# Antibody Fv mutations against a 4Fe-4S dicluster protein

The target was a 4Fe-4S dicluster domain-containing protein from Balneolaceae. Its site combined cysteine-rich loops with short helical stretches, presenting both hydrophobic and acidic side chains.

Target sequence: MALLITDDCINCGYCLVECPNQAIYEPDMEWSLAEGTRLKGRVMVGEGREINAKKFHPPLSKQYHFIVPEKCSECKGAYDMPQCAEVCPNPESLRTGRHSEKIIGLLLKQFHMNPDVNE

Starting Fv, heavy chain (HC) and light chain (LC): VH: EVQLVESGGGLVQPGGSLRLSCAASGFDISYSNMHWVRQAPGKGLEWVASIITRKSFTSYADSVKGRFTISADTSKNTAYLQMNSLRAEDTAVYYCARSVPVTRLYPGGPGAIDYWGQGTLVTVSS VL: DIQMTQSPSSLSASVGDRVTITCRASQSVSKYFAWYQQKPGKAPKLLIYSGTILQSGVPSRFSGSRSGTDFTLTISSLQPEDFATYYCQQVVPKLMLWTFGQGTKVEIK

Here is the predicted structure of the unmutated complex.
């Protein structure tokens, strides 16, 4: 499970541009896999699910910024630390999801989305 | 047209209190970050306080922490600076200022002040 | 403790000169770095944000650049209206901490 933004989010927006995969969205914004990534066509997103990279999906929150789990690698393979956490002024607004993802899975996820992004 | 109009400045004795107001027009402060920046006569700019108005999240310069309180009333589209325990070194022109939240179309906005008020003078003198 | 050291504190120049003003941040900075111009008796005016991006309505003779913790404002050909005081500024988002440089006064030679 990717990082999660909680309702403690203050909507400052600093995290939006720090995410290497554009996994973070403004409240009430539709999202797609293709935005900010090299993903194209049908993409496997886990648990046997495939989605079209260019298809837009409903926002995950109408009230605060949200992280799209399918686009969040926890920055593994790109940066030493999650870049959103490095700029968040209210750390209670960020936490890990219920399930940890294995590091190799996160590395593959990052490679498939944006292999050339790093420090 | 975006405008910020400060008011409430004046002469006050050390130890006194003063409340500055910043009436905003042309935008909704609920979707903005508001700031107070001061400038002592003949000196440079000094950041004083900021508020992320939507969540009332505040921060202060060390020089004013515990004495000043920034707030906002979104129903009046107005930001405030409550200044208590005033000192001579607080004498300055106080500017109200705005920064806008990041969007993908304006990614640098929160880190930059794009509109400033005219300033209101606060003089702390015995 | 985050500080902005701006240099020079003042300079004298003639119309048409290339002018360079530098700020050094004491720590690694975010992309949230800005330059302001202030004329006597007036509020500051935003020139450059994100270190390098020209604010709408600002003449193209103004430019900003970054090398590590050093940030530079350049005026390629100084005009009469550019005689003013210039301030750099950064914000550290994690701390919600805003810091201005000391200012650089640009005067007529």
């Amino acid at each position: 499970m990717a990082l999660l933004i909680t309702d403690d989010c203050i909507n400052c927006g600093y995290c939006l541009v720090e995410c290497p995969n554009q996994a973070i969205y403004e409240p009430d914004m539709e999202w797609s896999l293709a935005e900010g990534t090299r993903l194209k066509g049908r993409v496997m997103v886990g648990e046997g699910r495939e989605i079209n990279a260019k298809k837009f999906h409903p926002p995950l929150s109408k009230q605060y910024h949200f992280i799209v789990p399918e686009k969040c690698s926890e920055c593994k393979g790109a940066y030493d630390m999650p870049q959103c956490a490095e700029v968040c002024p209210n750390p209670e607004s960020l936490r890990t999801g219920r399930h940890s993802e294995k590091i190799i899975g996160l590395l593959l996820k990052q490679f498939h989305m944006n292999p050339d992004v790093n420090e | 047209e975006v405008q910020l109009v400060e008011s409430g400045g004046g002469l006050v004795q050390p130890g006194g209190s003063l409340r500055l107001s910043c009436a905003a027009s042309g935008f909704d402060i609920s979707y903005s970050n508001m700031h107070w920046v001061r400038q002592a006569p003949g000196k440079g700019l000094e950041w004083v306080a900021s508020i992320i108005t939507r969540k009332s999240f505040t921060s202060y310069a060390d020089s004013v922490k515990g004495r000043f309180t920034i707030s906002a009333d979104t129903s009046k589209n107005t930001a405030y600076l409550q200044m208590n325990s005033l000192r001579a070194e607080d004498t300055a022109v106080y500017y109200c200022a705005r920064s806008v939240p990041v969007t993908r179309l304006y990614p640098g906005g929160p880190g930059a002040i794009d509109y400033w008020g005219q300033g209101t003078l606060v003089t702390v003198s015995s | 403790d985050i500080q902005m050291t701006q240099s020079p504190s003042s300079l004298s120049a003639s119309v048409g000169d290339r002018v360079t003003i530098t700020c050094r941040a004491s720590q690694s900075v975010s992309k949230y770095f800005a330059w302001y111009q202030q004329k006597p008796g007036k509020a500051p005016k935003l020139l450059i944000y994100s270190g390098t991006i020209l604010q709408s309505g600002v003449p193209s003779r103004f430019s900003g650049s970054r090398s590590g913790t050093d940030f530079t404002l350049t005026i390629s050909s100084l005009q009469p209206e550019d005689f003013a005081t210039y301030y750099c500024q950064q914000v550290v988002p994690k701390l919600m901490l805003w810091t201005f440089g000391q200012g650089t006064k640009v005067e007529i030679k």

All structures and binding outcomes here were predicted, and none was checked by experiment. Numbering runs sequentially along each chain rather than by an antibody scheme. Binder residues are marked HC or LC, and unmarked residues belong to the target.

In the starting model, CDR-H2 covered I10, CDR-H3 reached from G13 and Y14 toward Q22 and E26, CDR-L1 met Y14, V17 and E18, and CDR-L3 lay against Y14, A85, V87 and P89. Each round mutated the best design so far, called the reference, and was judged against it.

## CDR-L3 along target V87

Round 1 introduced LC K94→L, which came out far behind the starting design in the prediction. The lysine had rested against V87 and hydrogen-bonded to the A85 backbone, while its main chain paired with that of V87. With leucine, the binder could not be placed reliably. Leucine's side chain cannot donate a hydrogen bond, so losing the link to A85 may have contributed.

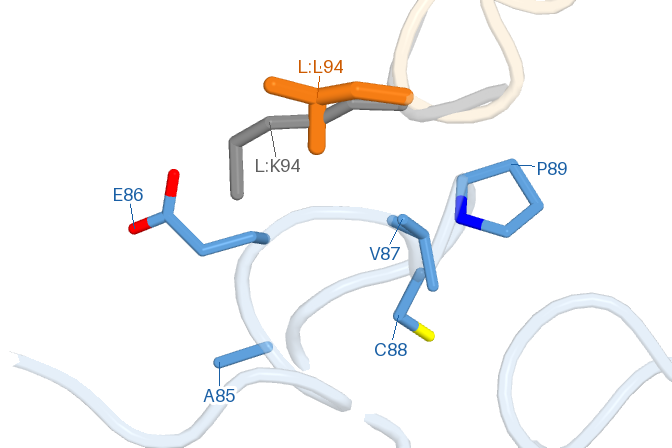
LC K94→L beside target A85 through P89, with the old side chain in gray, the new one in orange and target residues in blue. The close-ups each come from a single predicted structure, whose polar contacts are dashed; the discussion ignores those that don't recur across predictions.

In round 2, LC P93→F lowered predicted affinity. The proline had nestled against Y14 and V87, whereas the mutant gave no trustworthy arrangement of the complex. Proline is compact and restricts the backbone, so phenylalanine may have altered the loop's shape as well as its fit.

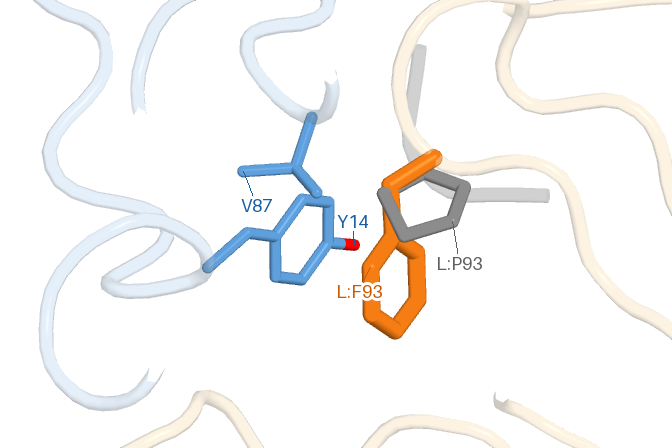
LC P93→F shown with target Y14 and V87.

Round 3 combined HC F57→V + LC P93→V and was predicted to destabilize the complex. HC F57, in CDR-H2, had covered I10, P89 and N90, and LC P93 had bridged Y14 and V87. The new contacts were too uncertain to read. Valine offers less surface than phenylalanine and less rigidity than proline, and either change could have mattered.

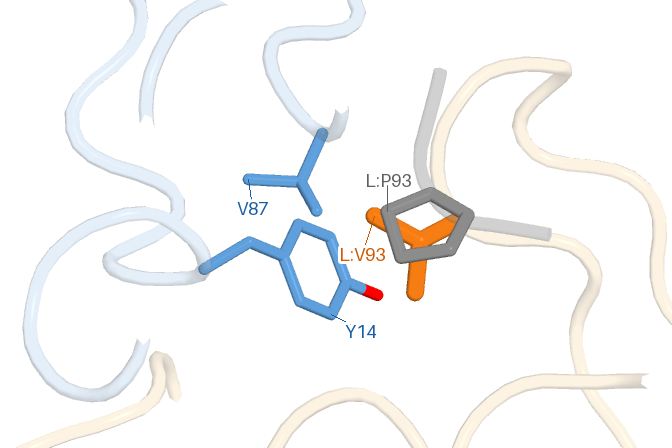
LC P93→V next to target Y14 and V87.

With LC P93→W in round 4, predicted affinity was much lower. The proline's packing against Y14 and V87 gave way to an unresolved binding mode. Tryptophan fared worse than phenylalanine, which would fit crowding on top of the loss of the proline ring.

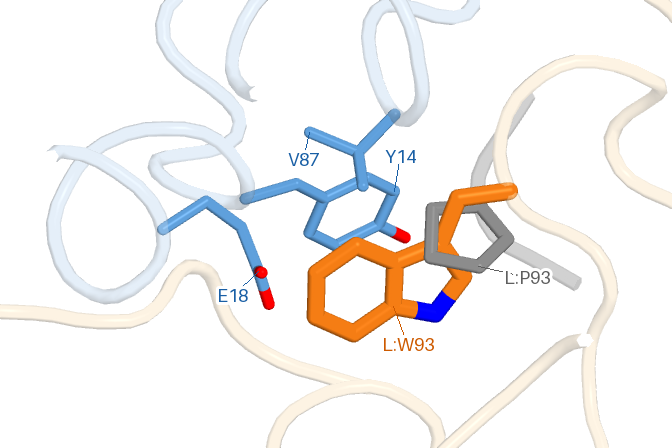
LC P93→W among target Y14, E18 and V87.

Round 5, LC P93→Y + LC K94→G, fell far behind in the prediction. It replaced both neighbours that had gripped V87, and no dependable placement emerged. A bulky ring beside a flexible glycine plausibly disturbed the loop, though their effects could not be separated.

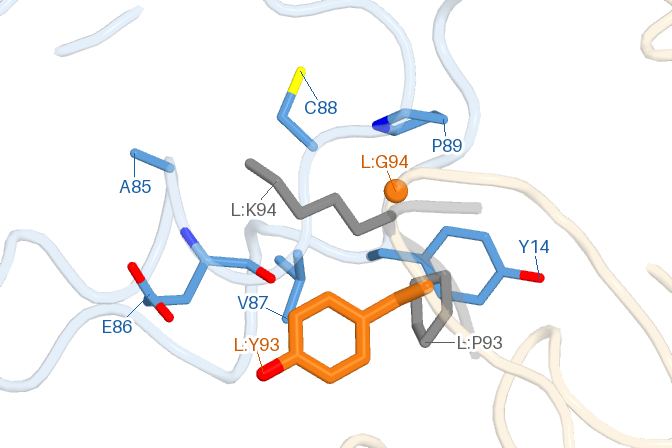
LC P93→Y + LC K94→G laid onto the reference pose, with target Y14 and A85 through P89.

LC P93→D, in round 6, was predicted to destabilize the complex severely. Again the model did not settle on a position for the binder. Aspartate is small, so bulk alone could not explain the results at this position. Every replacement had removed proline's backbone restraint, and this one probably also brought a charge against the nonpolar surfaces of Y14 and V87. The starting design remained the reference.

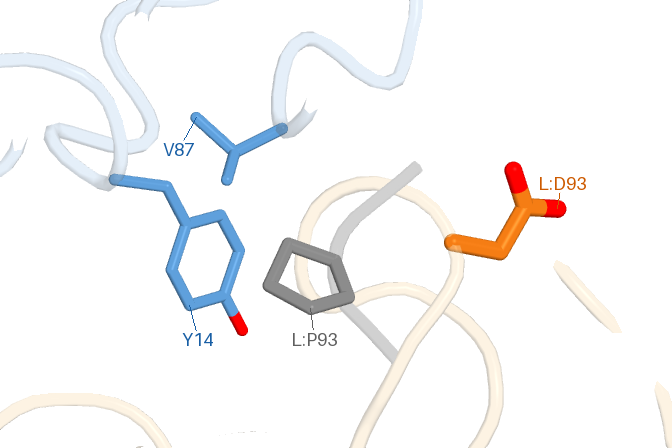
LC P93→D overlaid on the reference pose near target Y14 and V87.

## CDR-H3 and CDR-L1 around target Y14

Round 7 introduced HC V102→P, which came out ahead in the prediction and became the reference. In CDR-H3, the valine had touched G13, Y14 and L16, while the proline lay against G13 and V17. Elsewhere, HC F57 lost contact with N90, and LC Y32 lost its hydrogen bond to the Y14 backbone. These contacts did not explain the gain, but proline may have held the loop in a shape suited to binding.

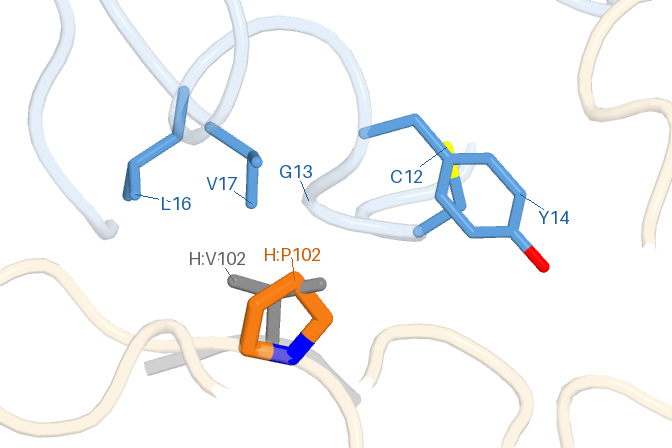
HC V102→P with target C12, G13, Y14, L16 and V17.

Predicted affinity was far lower after LC Y32→K in round 8. In the reference, this CDR-L1 tyrosine leaned on Y14 and hydrogen-bonded to E18. The lysine variant had no reliable docking geometry. Although lysine could in principle pair with E18, the result suggested that charge was no substitute for an aromatic ring carrying a well-placed hydroxyl.

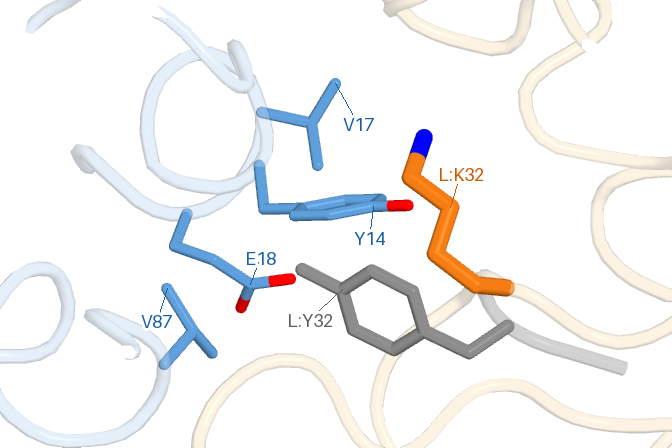
LC Y32→K near target Y14, V17, E18 and V87.

## The heavy chain at target I10 and C12

In round 9, HC K55→V left predicted affinity about the same, and the reference stood. The CDR-H2 lysine touched I10, as did the valine. The lysine's hydrogen bond to the D7 backbone, seen at the start, was already absent from the reference. This position therefore seemed to supply mainly nonpolar contact, which either side chain could provide.

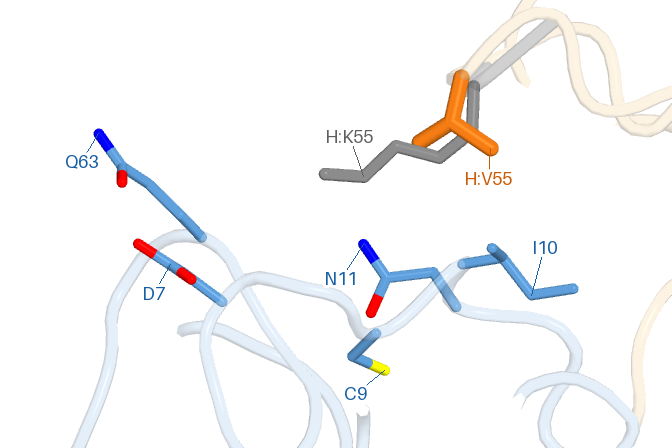
HC K55→V beside target D7, C9, I10 and N11.

Round 10 paired HC P101→R + LC K94→F and came out far behind in the prediction. HC P101, in CDR-H3, had only grazed C12, whereas LC K94 had hydrogen-bonded to the A85 and V87 backbones. The mutant interface could not be modelled with confidence. Replacing LC K94 had been costly on its own in round 1, so this result said little about the arginine.

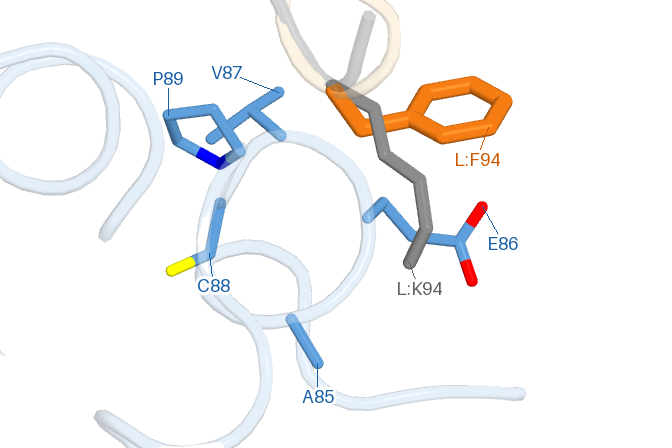
LC K94→F alongside target A85 through P89.

HC P101→L, in round 11, was predicted to stabilize the complex and was carried forward. Leucine turned the glancing contact with C12 into real packing. HC P102 also picked up Y14 and HC F57 regained P89 and N90, while HC T103 let go of E26. The longer hydrophobic side chain probably filled space that proline could not reach, perhaps helping nearby residues settle.

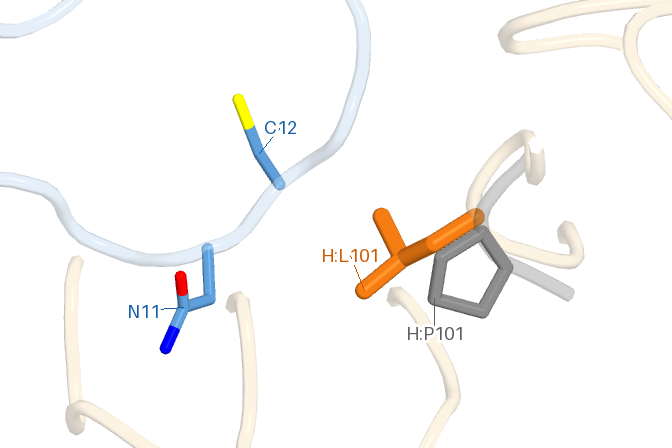
HC P101→L next to target N11 and C12.

Round 12, HC F57→Y, finished about level with the reference in the prediction and was not kept. Both rings contacted I10 and N90. At P89, tyrosine exchanged packing for a hydrogen bond to the backbone. That bond may have only repaid the lost contact and the cost of stripping water from the hydroxyl.

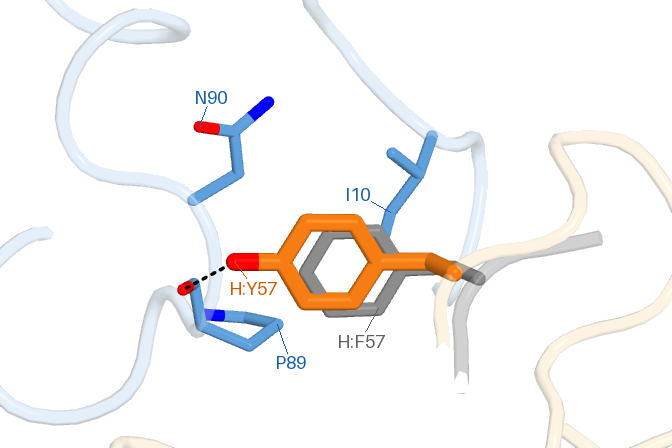
HC F57→Y with target I10, P89 and N90.

## CDR-L3 between target Y14 and P89

For LC V91→F + LC M96→L in round 13, predicted affinity was higher, and both mutations entered the reference. The valine had made no consistent target contact, but phenylalanine reached Y14. Leucine sat against P89, as methionine had. HC R104 also gained a hydrogen bond to the Q22 backbone and came near the like-charged K71, while HC F57 lost P89. The added aromatic packing was a plausible source of the gain, although neither mutation was tested alone.

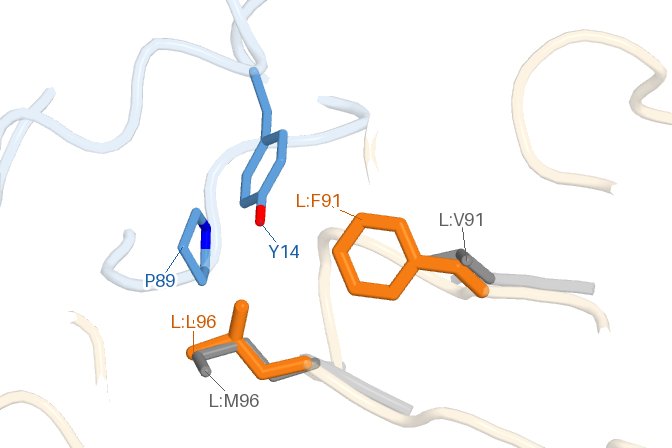
LC V91→F + LC M96→L shown with target Y14 and P89.

## CDR-H1 and the CDR-H3 reach toward target E26

Round 14 introduced HC N33→W + HC R104→G, which was predicted to destabilize the complex strongly. In CDR-H1, tryptophan preserved the asparagine's hydrogen bond to Y14 and added contact with I10. The arginine had hydrogen-bonded to the side chain and backbone of Q22, lain across Y25 and E26, and bonded to E26 through its own backbone. Glycine merely brushed L16 and E26.

Elsewhere, HC K55 gained contacts with D7 and D8, but LC K94 lost its main-chain pairing with V87. Removal of the arginine's network was a likely cause of the drop, though the bulky tryptophan could also have shifted the interface. The reference was unchanged.

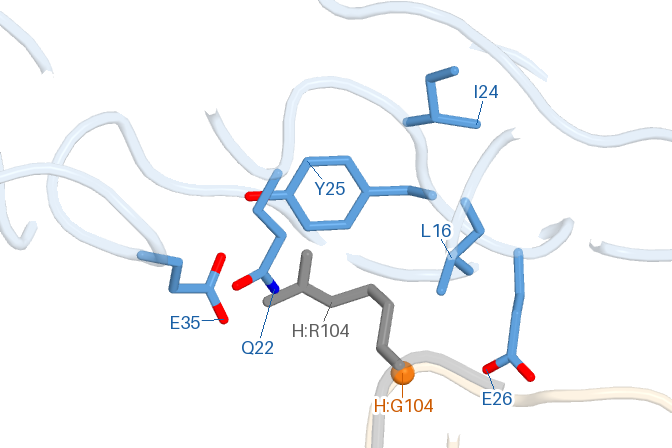
HC R104→G among target L16, Q22, Y25 and E26.

HC P107→I, in round 15, made little difference to predicted affinity and was not adopted. Isoleucine packed against V17, which proline had only skimmed, while HC R104 lost its packing against E26. The two changes may have offset each other.

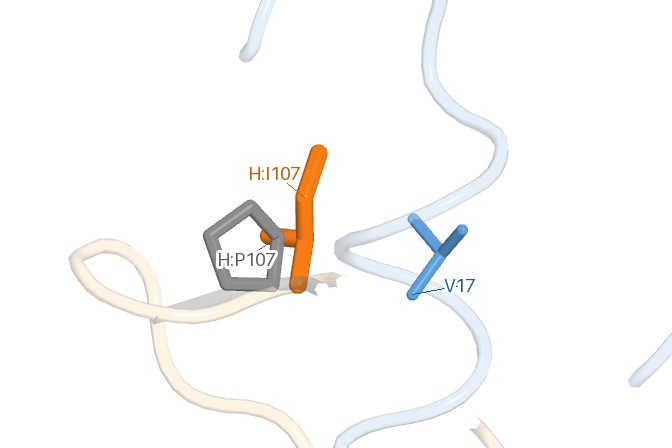
HC P107→I beside target V17.

## The interface as a whole

The best design was the reference from round 13, carrying HC P101→L + HC V102→P + LC V91→F + LC M96→L. It came out far ahead of the starting design in the prediction, with a confidently modelled interface.

Final sequence: VH: EVQLVESGGGLVQPGGSLRLSCAASGFDISYSNMHWVRQAPGKGLEWVASIITRKSFTSYADSVKGRFTISADTSKNTAYLQMNSLRAEDTAVYYCARSVLPTRLYPGGPGAIDYWGQGTLVTVSS VL: DIQMTQSPSSLSASVGDRVTITCRASQSVSKYFAWYQQKPGKAPKLLIYSGTILQSGVPSRFSGSRSGTDFTLTISSLQPEDFATYYCQQFVPKLLLWTFGQGTKVEIK

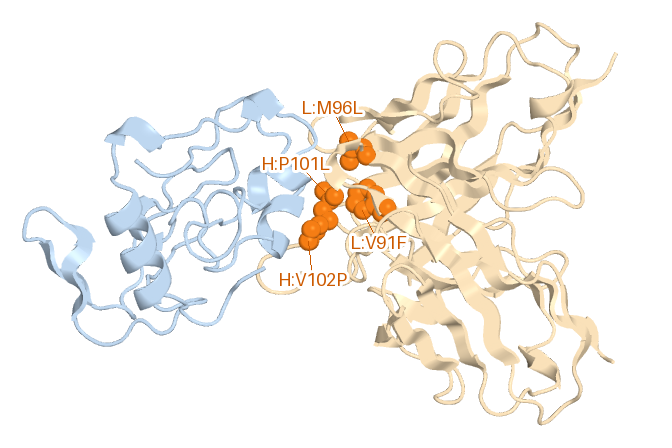
The whole final complex, with the target in pale blue, the binder in pale orange and side chains that differ from the start as orange spheres.

The predictions favored a largely hydrophobic enclosure around target Y14, formed by HC L101, HC P102, HC P110, LC F91 and LC P93, with a hydrogen bond from HC N33. Single mutations supported leucine at HC 101, reaching C12, and proline at HC 102, against G13 and V17. Phenylalanine at LC 91 and leucine at LC 96 were supported only as a pair.

They also favored keeping a compact, rigid proline at LC 93, lysine at LC 94 along E86 and V87, and tyrosine at LC 32, which engaged E18 beside the salt bridge from LC K31. Arginine at HC 104 appeared worth retaining for its polar network at Q22 and E26, although it was only replaced alongside another mutation.

There was more latitude at HC 55 (lysine or valine), HC 57 (phenylalanine or tyrosine) and HC 107 (proline or isoleucine). The changes to avoid, by these predictions, were bulky or acidic replacements for LC P93, a hydrophobic replacement for LC K94, and trading the ring of LC Y32 for a positive charge.